# Substitutions in a minibinder against a Chloroflexota response regulator

Target, a response regulator (possibly one domain) from unclassified Chloroflexota: MESKARRNAGASAASQAAQADEDLVDVLLVEDDPSVLEMYRLKLELDGYRVNTALDGEEGLKKASDLKPDIIFLDIRLPKMDGLEVLRKLRAQDKTREIPVIILSNYDEEDLVARGLRLGAHEYLIKARTTPTSLSEGIEDWLKE

Starting minibinder, 63 residues: SPKKAIIKMLLNETLKIMKSLFKKYQKAKKKADEDDDAAEEAKYDKKQLKKYEKMFDELWEQQ

Folding the sequences together gives this model.
């Protein structure tokens, strides 16, 4: 299977037509509310991303390790293992250490924002201010970082 | 809250419409090269999809 490291992300890649291979940018969404997951997943899939989901922190960590997605959107308030613990573990493993992680949370929690960024999150986003469209549009930039 | 419940219901209904439009768009687009009516339908479906995407984002910001 060919490397995905150089794949253009999202709808821009899909609208450019003729791709040399059929590998898509892989996104992992970790969120415990199925309705919220479905809303973000639909937009990302419409824009040409391959989306995998997890409903809790343990599933999220396992899928991140198994699938090695190109980017992870990670909620903090998760069953079984909270998102900061997931992030800490991802940064401790060689195979997932460099994967961009974007925190996506319902709440403006200053202490959690600071901790998330120190643990190596690329960005901390508030769900209420992050439409599915704006999330999708940010992926290209986060993949370059 | 009753307002938040209504917004969530509207988000779900808008999502259903967007999924249906996306399927219609893809079907019409596959035929568009050889069928002018399909090409016009694909153009219309895409325009409607973008309209509902905007509505979805606006509802999202209200929840």
């Amino acid at each position: 299977m060919e490397s995905k490291a150089r794949r253009n992300a999202g709808a821009s890649a899909a609208s450019q037509a003729a791709q040399a291979d059929e590998d898509l940018v892989d996104v992992l969404l970790v969120e415990d509310d199925p309705s919220v997951l479905e809303m973000y997943r639909l937009k990302l899939e419409l824009d040409g991303y391959r989306v995998n989901t997890a409903l809790d922190g343990e599933e999220g960590l396992k899928k991140a390790s198994d699938l090695k997605p190109d980017i992870i959107f990670l909620d903090i308030r998760l069953p079984k293992m909270d998102g900061l613990e997931v992030l800490r573990k991802l940064r401790a493993q060689d195979k997932t250490r460099e994967i961009p992680v974007i925190i996506l949370s319902n709440y403006d929690e200053e202490d959690l924002v600071a901790r998330g960024l120190r643990l190596g999150a690329h960005e901390y986003l508030i769900k209420a201010r992050t439409t599915p469209t704006s999330l999708s549009e940010g992926i290209e930039d986060w993949l370059k970082e | 809250s009753p307002k938040k419940a209504i917004i969530k219901m509207l988000l779900n209904e808008t999502l259903k419409i967007m999924k249906s439009l996306f399927k219609k768009y893809q079907k019409a687009k596959k035929k568009a090269d050889e069928d002018d009516d399909a090409a016009e339908e694909a153009k219309y479906d895409k325009k409607q999809l973008k309209k509902y995407e905007k509505m979805f984002d606006e509802l999202w910001e209200q929840q």

The site spans two stretches of the target. A helical stretch carries Val36, Met39, Tyr40, Leu42 and Leu46 among the charged Glu38, Lys43, Glu45 and Asp47. The other runs from Lys127 to Thr133, with Thr130 and Thr131 in a loop.

All structures and binding changes here are computed, and none is confirmed by measurement. The starting design, which cannot be placed reliably on the target, begins as the current lead.

## Mutant 1: p.Lys29Ala

Prediction for the binder: p.Lys29Ala makes it bind the target about as well as before. A long, charged side chain in binder helix 1 shrinks to a methyl group, but neither version has a dependable pose from which to read contacts. The substitution is dropped.

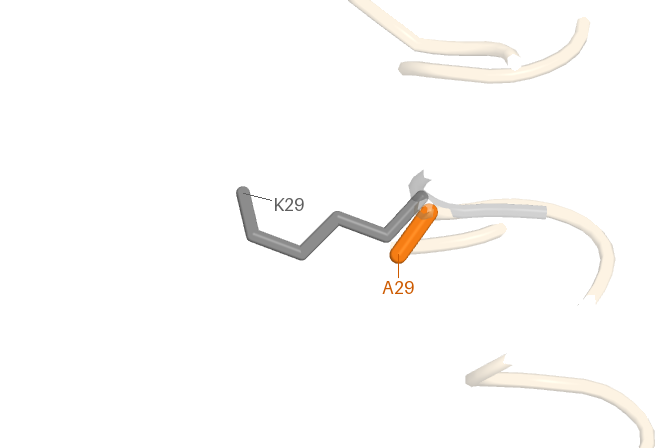
Close-up of p.Lys29Ala with the old binder laid onto the new pose, the old side chain gray and the new orange; target residues, blue in close-ups, are too distant to draw. The close-ups each come from a single predicted structure, whose polar contacts are dashed; the text goes by what most predictions agree on, which may be fewer bonds.

## Mutant 2: p.Lys30Ala

With p.Lys30Ala, the binder is predicted to rank alongside the current lead. Trimming this neighboring lysine also leaves the pose unresolved, and the starting design stays.

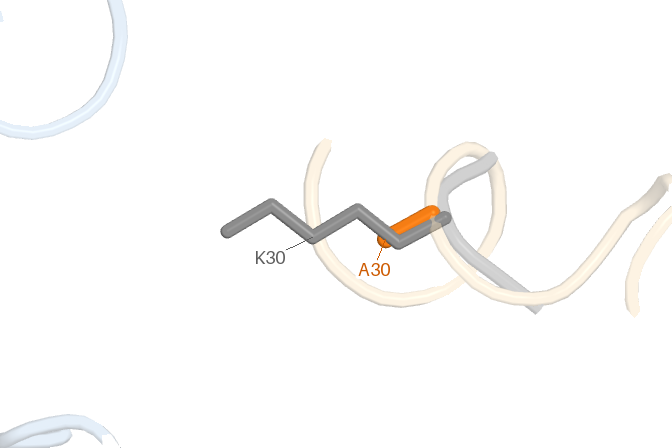
Close-up of p.Lys30Ala, old binder laid onto the new pose, with no target residue in range.

## Mutant 3: p.Leu15Phe

When p.Leu15Phe is introduced into the current lead, predicted binding is greatly improved. The previously unplaced binder now has a defined pose, with Phe15 in helix 1 resting against target Glu38, Met39 and Leu42. A broad aromatic ring plausibly covers this largely nonpolar patch more fully than leucine can. This mutant becomes the current lead.

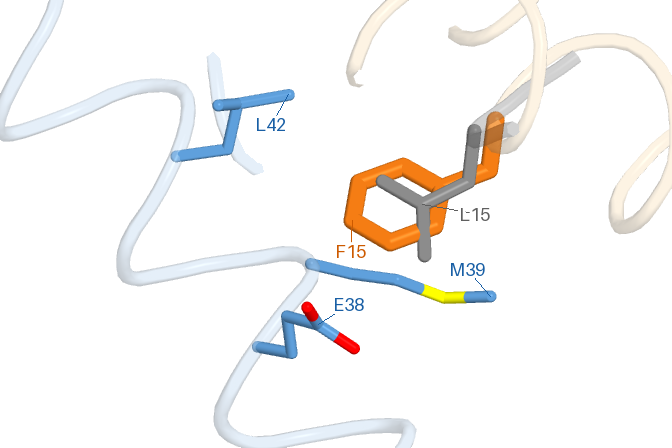
Close-up of p.Leu15Phe with target Glu38, Met39 and Leu42.

## Mutant 4: p.Glu13Lys + p.Phe15Leu + p.Lys30Ala

The predicted affinity of the p.Glu13Lys + p.Phe15Leu + p.Lys30Ala variant comes out far behind the current lead. Binder Glu13 and Lys30 have no stable contacts to lose, whereas the Phe15 ring is removed from target Glu38, Met39 and Leu42, and the pose becomes uncertain again. That reversion is the likeliest cause, given mutant 3. The set is discarded.

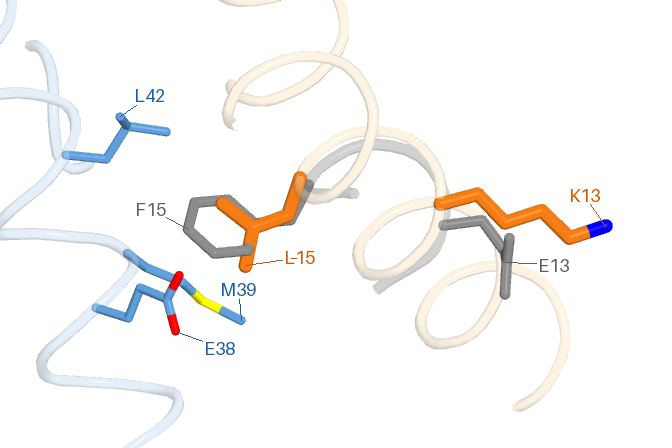
Close-up of p.Phe15Leu and p.Glu13Lys with target Glu38, Met39 and Leu42.

## Mutant 5: p.Phe56Leu

Prediction for the binder: p.Phe56Leu makes it bind the target better. In binder helix 2, Phe56 lies against target Met39 and Pro132, while leucine only grazes Pro132. Elsewhere, binder Lys19 gains contact with target Leu42, and binder Trp60 gains a hydrogen bond to the target Thr130 backbone. The smaller side chain may let the rest of the interface settle more closely. Leu56 joins Phe15 in the current lead.

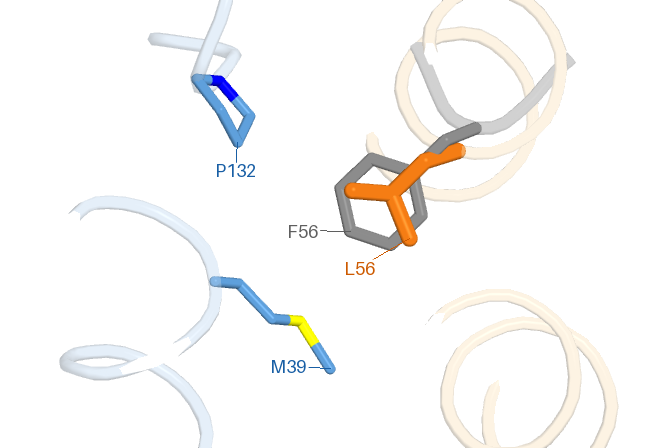
Close-up of p.Phe56Leu with target Met39 and Pro132.

## Mutant 6: p.Lys30Ala

With p.Lys30Ala, the binder is expected to rank alongside the current lead. Neither lysine nor alanine at this helix 1 position keeps contact with the target, which fits the unchanged result. Lys30 stays.

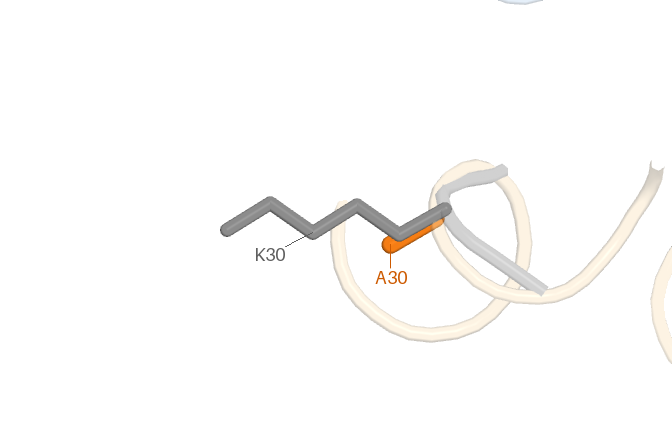
Close-up of p.Lys30Ala, old binder laid onto the new pose, with no target residue near enough to draw.

## Mutant 7: p.Trp60Ser

When p.Trp60Ser is introduced, modelled binding is greatly weakened. Trp60, in binder helix 2, nestles among target Val36, Met39, Tyr40, Thr131 and Pro132 and hydrogen-bonds to the backbone of Lys127 and Thr130. Serine holds no lasting contact, and the pose changes. The indole appears to anchor the binder by bridging both stretches of the site, and it is retained.

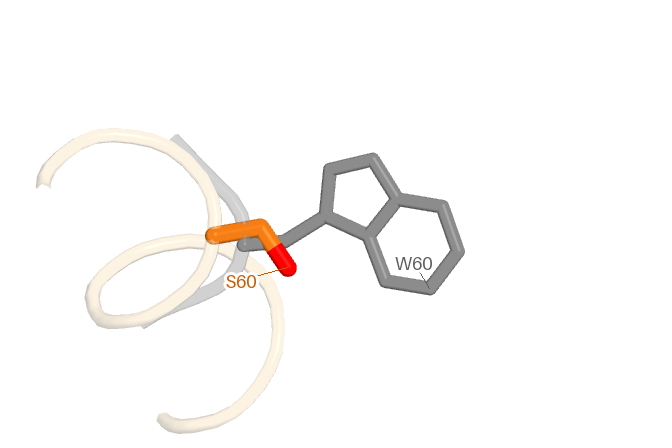
Close-up of p.Trp60Ser, old binder laid onto the new pose, with no target residue in range.

## Mutant 8: p.Gln26Lys

The computed affinity of the p.Gln26Lys variant comes out about even with the current lead. Neither side chain at this helix 1 position engages the target consistently. Binder Lys19 loses its contact with target Leu42, suggesting that this contact matters little. The substitution is not kept.

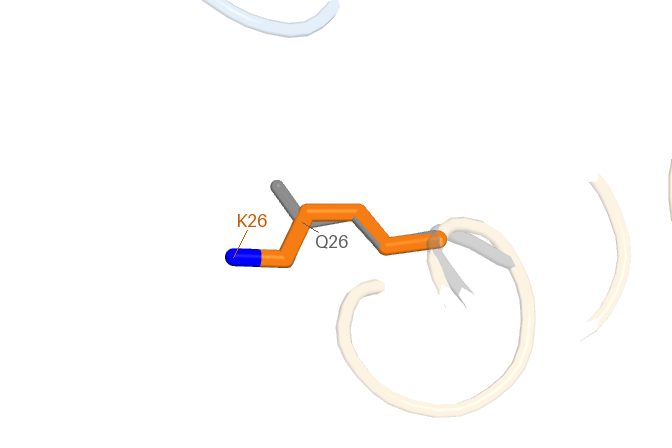
Close-up of p.Gln26Lys, old binder laid onto the new pose, with no target residue near enough to draw.

## Mutant 9: p.Lys29Ala + p.Lys46Arg + p.Glu61Leu

Prediction for the binder: p.Lys29Ala + p.Lys46Arg + p.Glu61Leu makes it bind the target better. Binder position 29 has no stable contact before or after. In helix 2, Lys46 has no regular partner, but Arg46 forms a salt bridge with target Asp47 and leans on target Leu46, despite the nearby positive charge of target Lys43. Binder Glu61 touches target Thr131, while Leu61 also reaches Arg129.

The charge pairing, the added nonpolar packing or both could explain the gain, since neither is tested alone. All three substitutions enter the current lead.

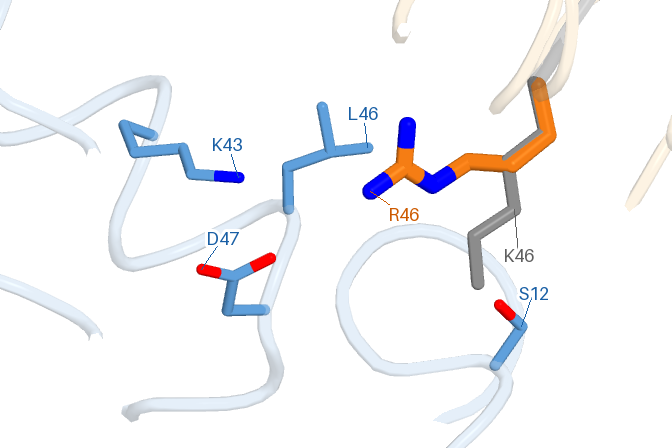
Close-up of p.Lys46Arg, old binder laid onto the new pose, with target Ser12, Lys43, Leu46 and Asp47.

## Mutant 10: p.Arg46Ile + p.Glu53Trp + p.Trp60Thr

With p.Arg46Ile + p.Glu53Trp + p.Trp60Thr, the binder is predicted to rank far below the current lead. Helix 2 gives up the salt bridges from Arg46 to target Asp47 and from Glu53 to target Lys43, along with the Trp60 indole, and no reliable pose remains. Mutant 7 suggests that losing tryptophan could suffice, but the effects cannot be separated here. None is carried forward.

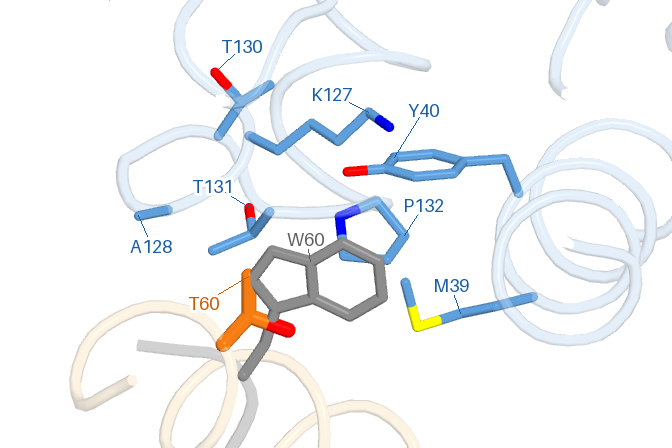
Close-up of p.Trp60Thr with target residues including Met39, Tyr40, Lys127, Thr130 and Pro132.

## Mutant 11: p.Trp60Gln

When p.Trp60Gln is introduced, predicted binding is sharply weakened. Glutamine still touches target Met39 and Pro132, and it hydrogen-bonds to Tyr40 and the Lys127 backbone. However, it lacks tryptophan's bond to Thr130 and its packing against Tyr40, Thr130 and Thr131.

Elsewhere, binder Lys19 gains a salt bridge with target Glu38, and binder Leu56 settles against target Met39 and Pro132. Binder Leu11 leaves target Met39, and binder Phe15 and Phe22 leave target Leu42. The new contacts apparently cannot repay the lost nonpolar packing, and Trp60 stays.

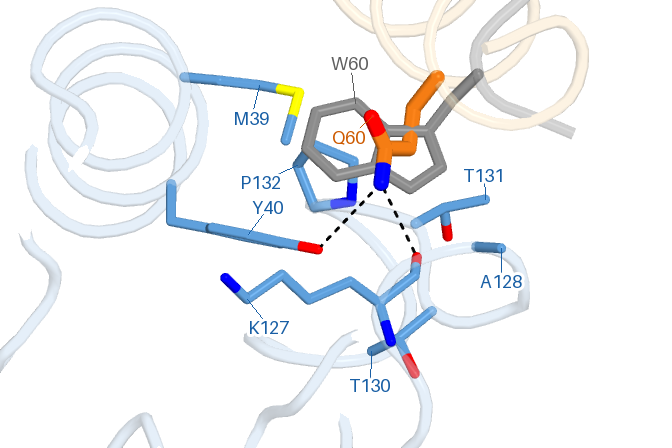
Close-up of p.Trp60Gln with target residues including Met39, Tyr40, Lys127, Thr130 and Pro132.

## Mutant 12: p.Leu11Val + p.Gln26Phe + p.Leu56His

The modelled affinity of the p.Leu11Val + p.Gln26Phe + p.Leu56His variant comes out roughly even with the current lead. Binder position 11 loses its contact with target Met39, position 56 loses its light touch on target Pro132, and position 26 remains unengaged. Those contacts may be dispensable, although the pose also changes, which clouds the reading. The current lead stands.

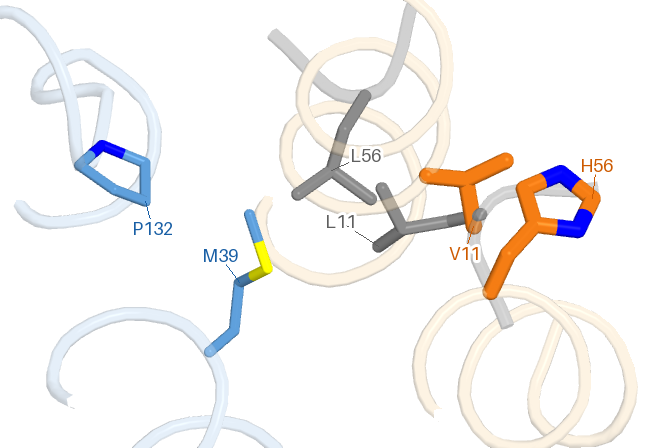
Close-up of p.Leu11Val and p.Leu56His with target Met39 and Pro132.

## Mutant 13: p.Leu49Gln

Prediction for the binder: p.Leu49Gln makes it bind the target far worse. Both side chains at this helix 2 position touch target Leu46, but binder Tyr25 loses its contact with that leucine. A polar amide is costly to bury and probably disrupts the hydrophobic cluster that the binder's helices form here. Leu49 is retained.

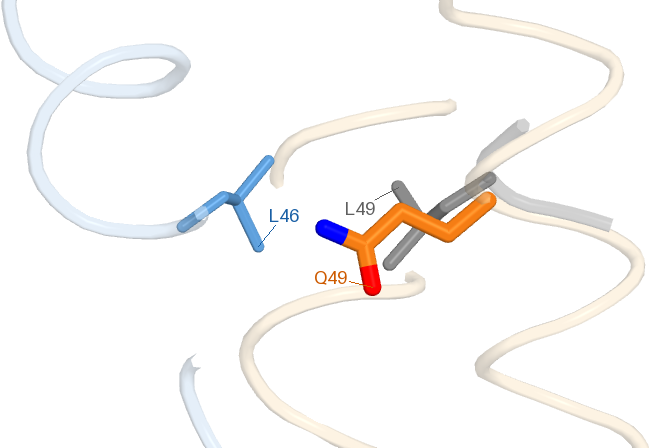
Close-up of p.Leu49Gln with target Leu46.

## Mutant 14: p.Ala29Lys

With p.Ala29Lys, the binder is expected to rank alongside the current lead. Neither residue holds a persistent target contact. This reversion implies that the gain in mutant 9 comes from Arg46, Leu61 or both. Ala29 remains in place.

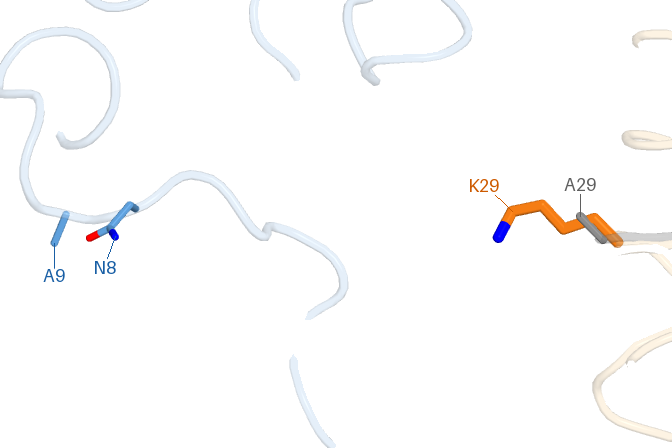
Close-up of p.Ala29Lys with target Asn8 and Ala9.

## Mutant 15: p.Trp60Phe

When p.Trp60Phe is introduced, computed binding is greatly weakened. Phenylalanine preserves packing against target Met39, Tyr40, Thr130 and Pro132, but loses Thr131 and the hydrogen bonds to the Lys127 and Thr130 backbone. Its ring is smaller and has no NH donor, so aromatic character alone seems insufficient. The substitution is dropped.

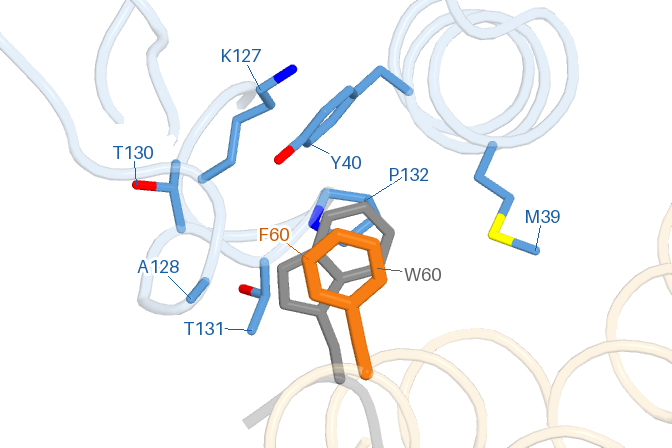
Close-up of p.Trp60Phe with target residues including Met39, Tyr40, Lys127, Thr130 and Pro132.

## Mutant 16: p.Trp60Leu

The predicted affinity of the p.Trp60Leu variant comes out far behind the current lead. Of tryptophan's target partners, leucine reaches only Pro132, and the backbone hydrogen bonds disappear. Although hydrophobic, it is probably too small to span the site. Trp60 stays.

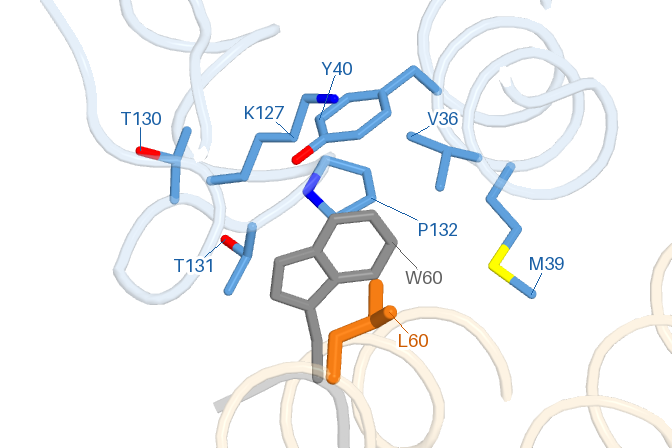
Close-up of p.Trp60Leu with target residues including Val36, Met39, Tyr40, Thr130 and Pro132.

## Mutant 17: p.Gln26Met

Prediction for the binder: p.Gln26Met leaves its binding essentially unchanged. Where glutamine has no regular partner, methionine touches target Ala13 and Ala17, outside the main site, and binder Leu56 gains contact with target Met39. The contacts do not explain why this extra packing brings no gain. The substitution is not kept.

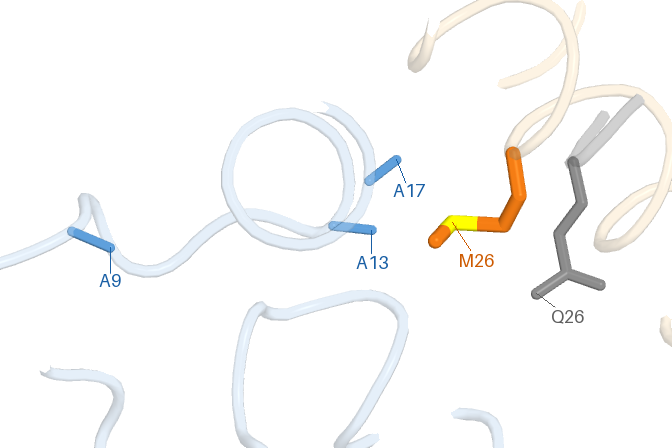
Close-up of p.Gln26Met with target Ala9, Ala13 and Ala17.

## Final design: p.Leu15Phe + p.Lys29Ala + p.Lys46Arg + p.Phe56Leu + p.Glu61Leu

The best design overall is mutant 9. It is predicted to bind far better than the starting design, and its interface is modelled with confidence.

Final sequence: SPKKAIIKMLLNETFKIMKSLFKKYQKAAKKADEDDDAAEEAKYDRKQLKKYEKMLDELWLQQ

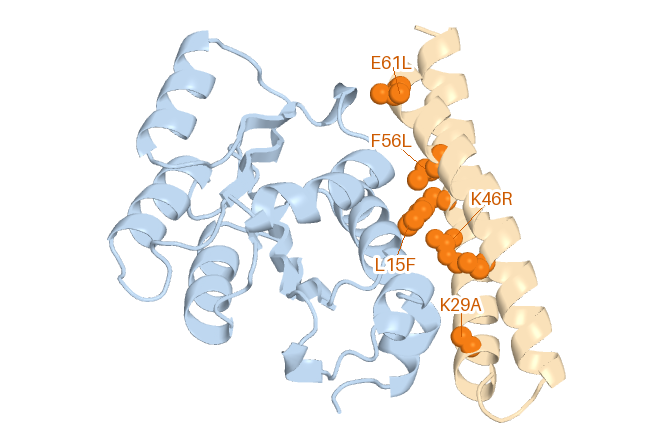
The whole final complex, with the target pale blue, the binder pale orange and side chains that differ from the start as orange spheres.

## What this target wants from a binder

The predictions favor tryptophan at binder position 60, where it packs between target Met39 and Tyr40 and the Thr130 to Pro132 segment while hydrogen-bonding to the backbone. They also favor phenylalanine over leucine at position 15, against target Glu38, Met39 and Leu42, and a nonpolar leucine at position 49, against target Leu46. Binder Met18, Phe22 and Tyr25 extend this hydrophobic face, and binder Asp57 hydrogen-bonds to target Thr133, though none of these is varied.

Around that core, the models prefer leucine to the bulkier phenylalanine at binder position 56. They favor Arg46 and Leu61 taken together, the first pairing with target Asp47 and the second lying against target Arg129 and Thr131. Binder Glu53 complements target Lys43, but its own contribution is not isolated. The substitutions tried at binder positions 26, 29 and 30 appear to matter little.

The predictions argue against shrinking Phe15 to leucine, putting a polar amide at position 49, or replacing Trp60 with a smaller side chain, whether polar, aliphatic or aromatic.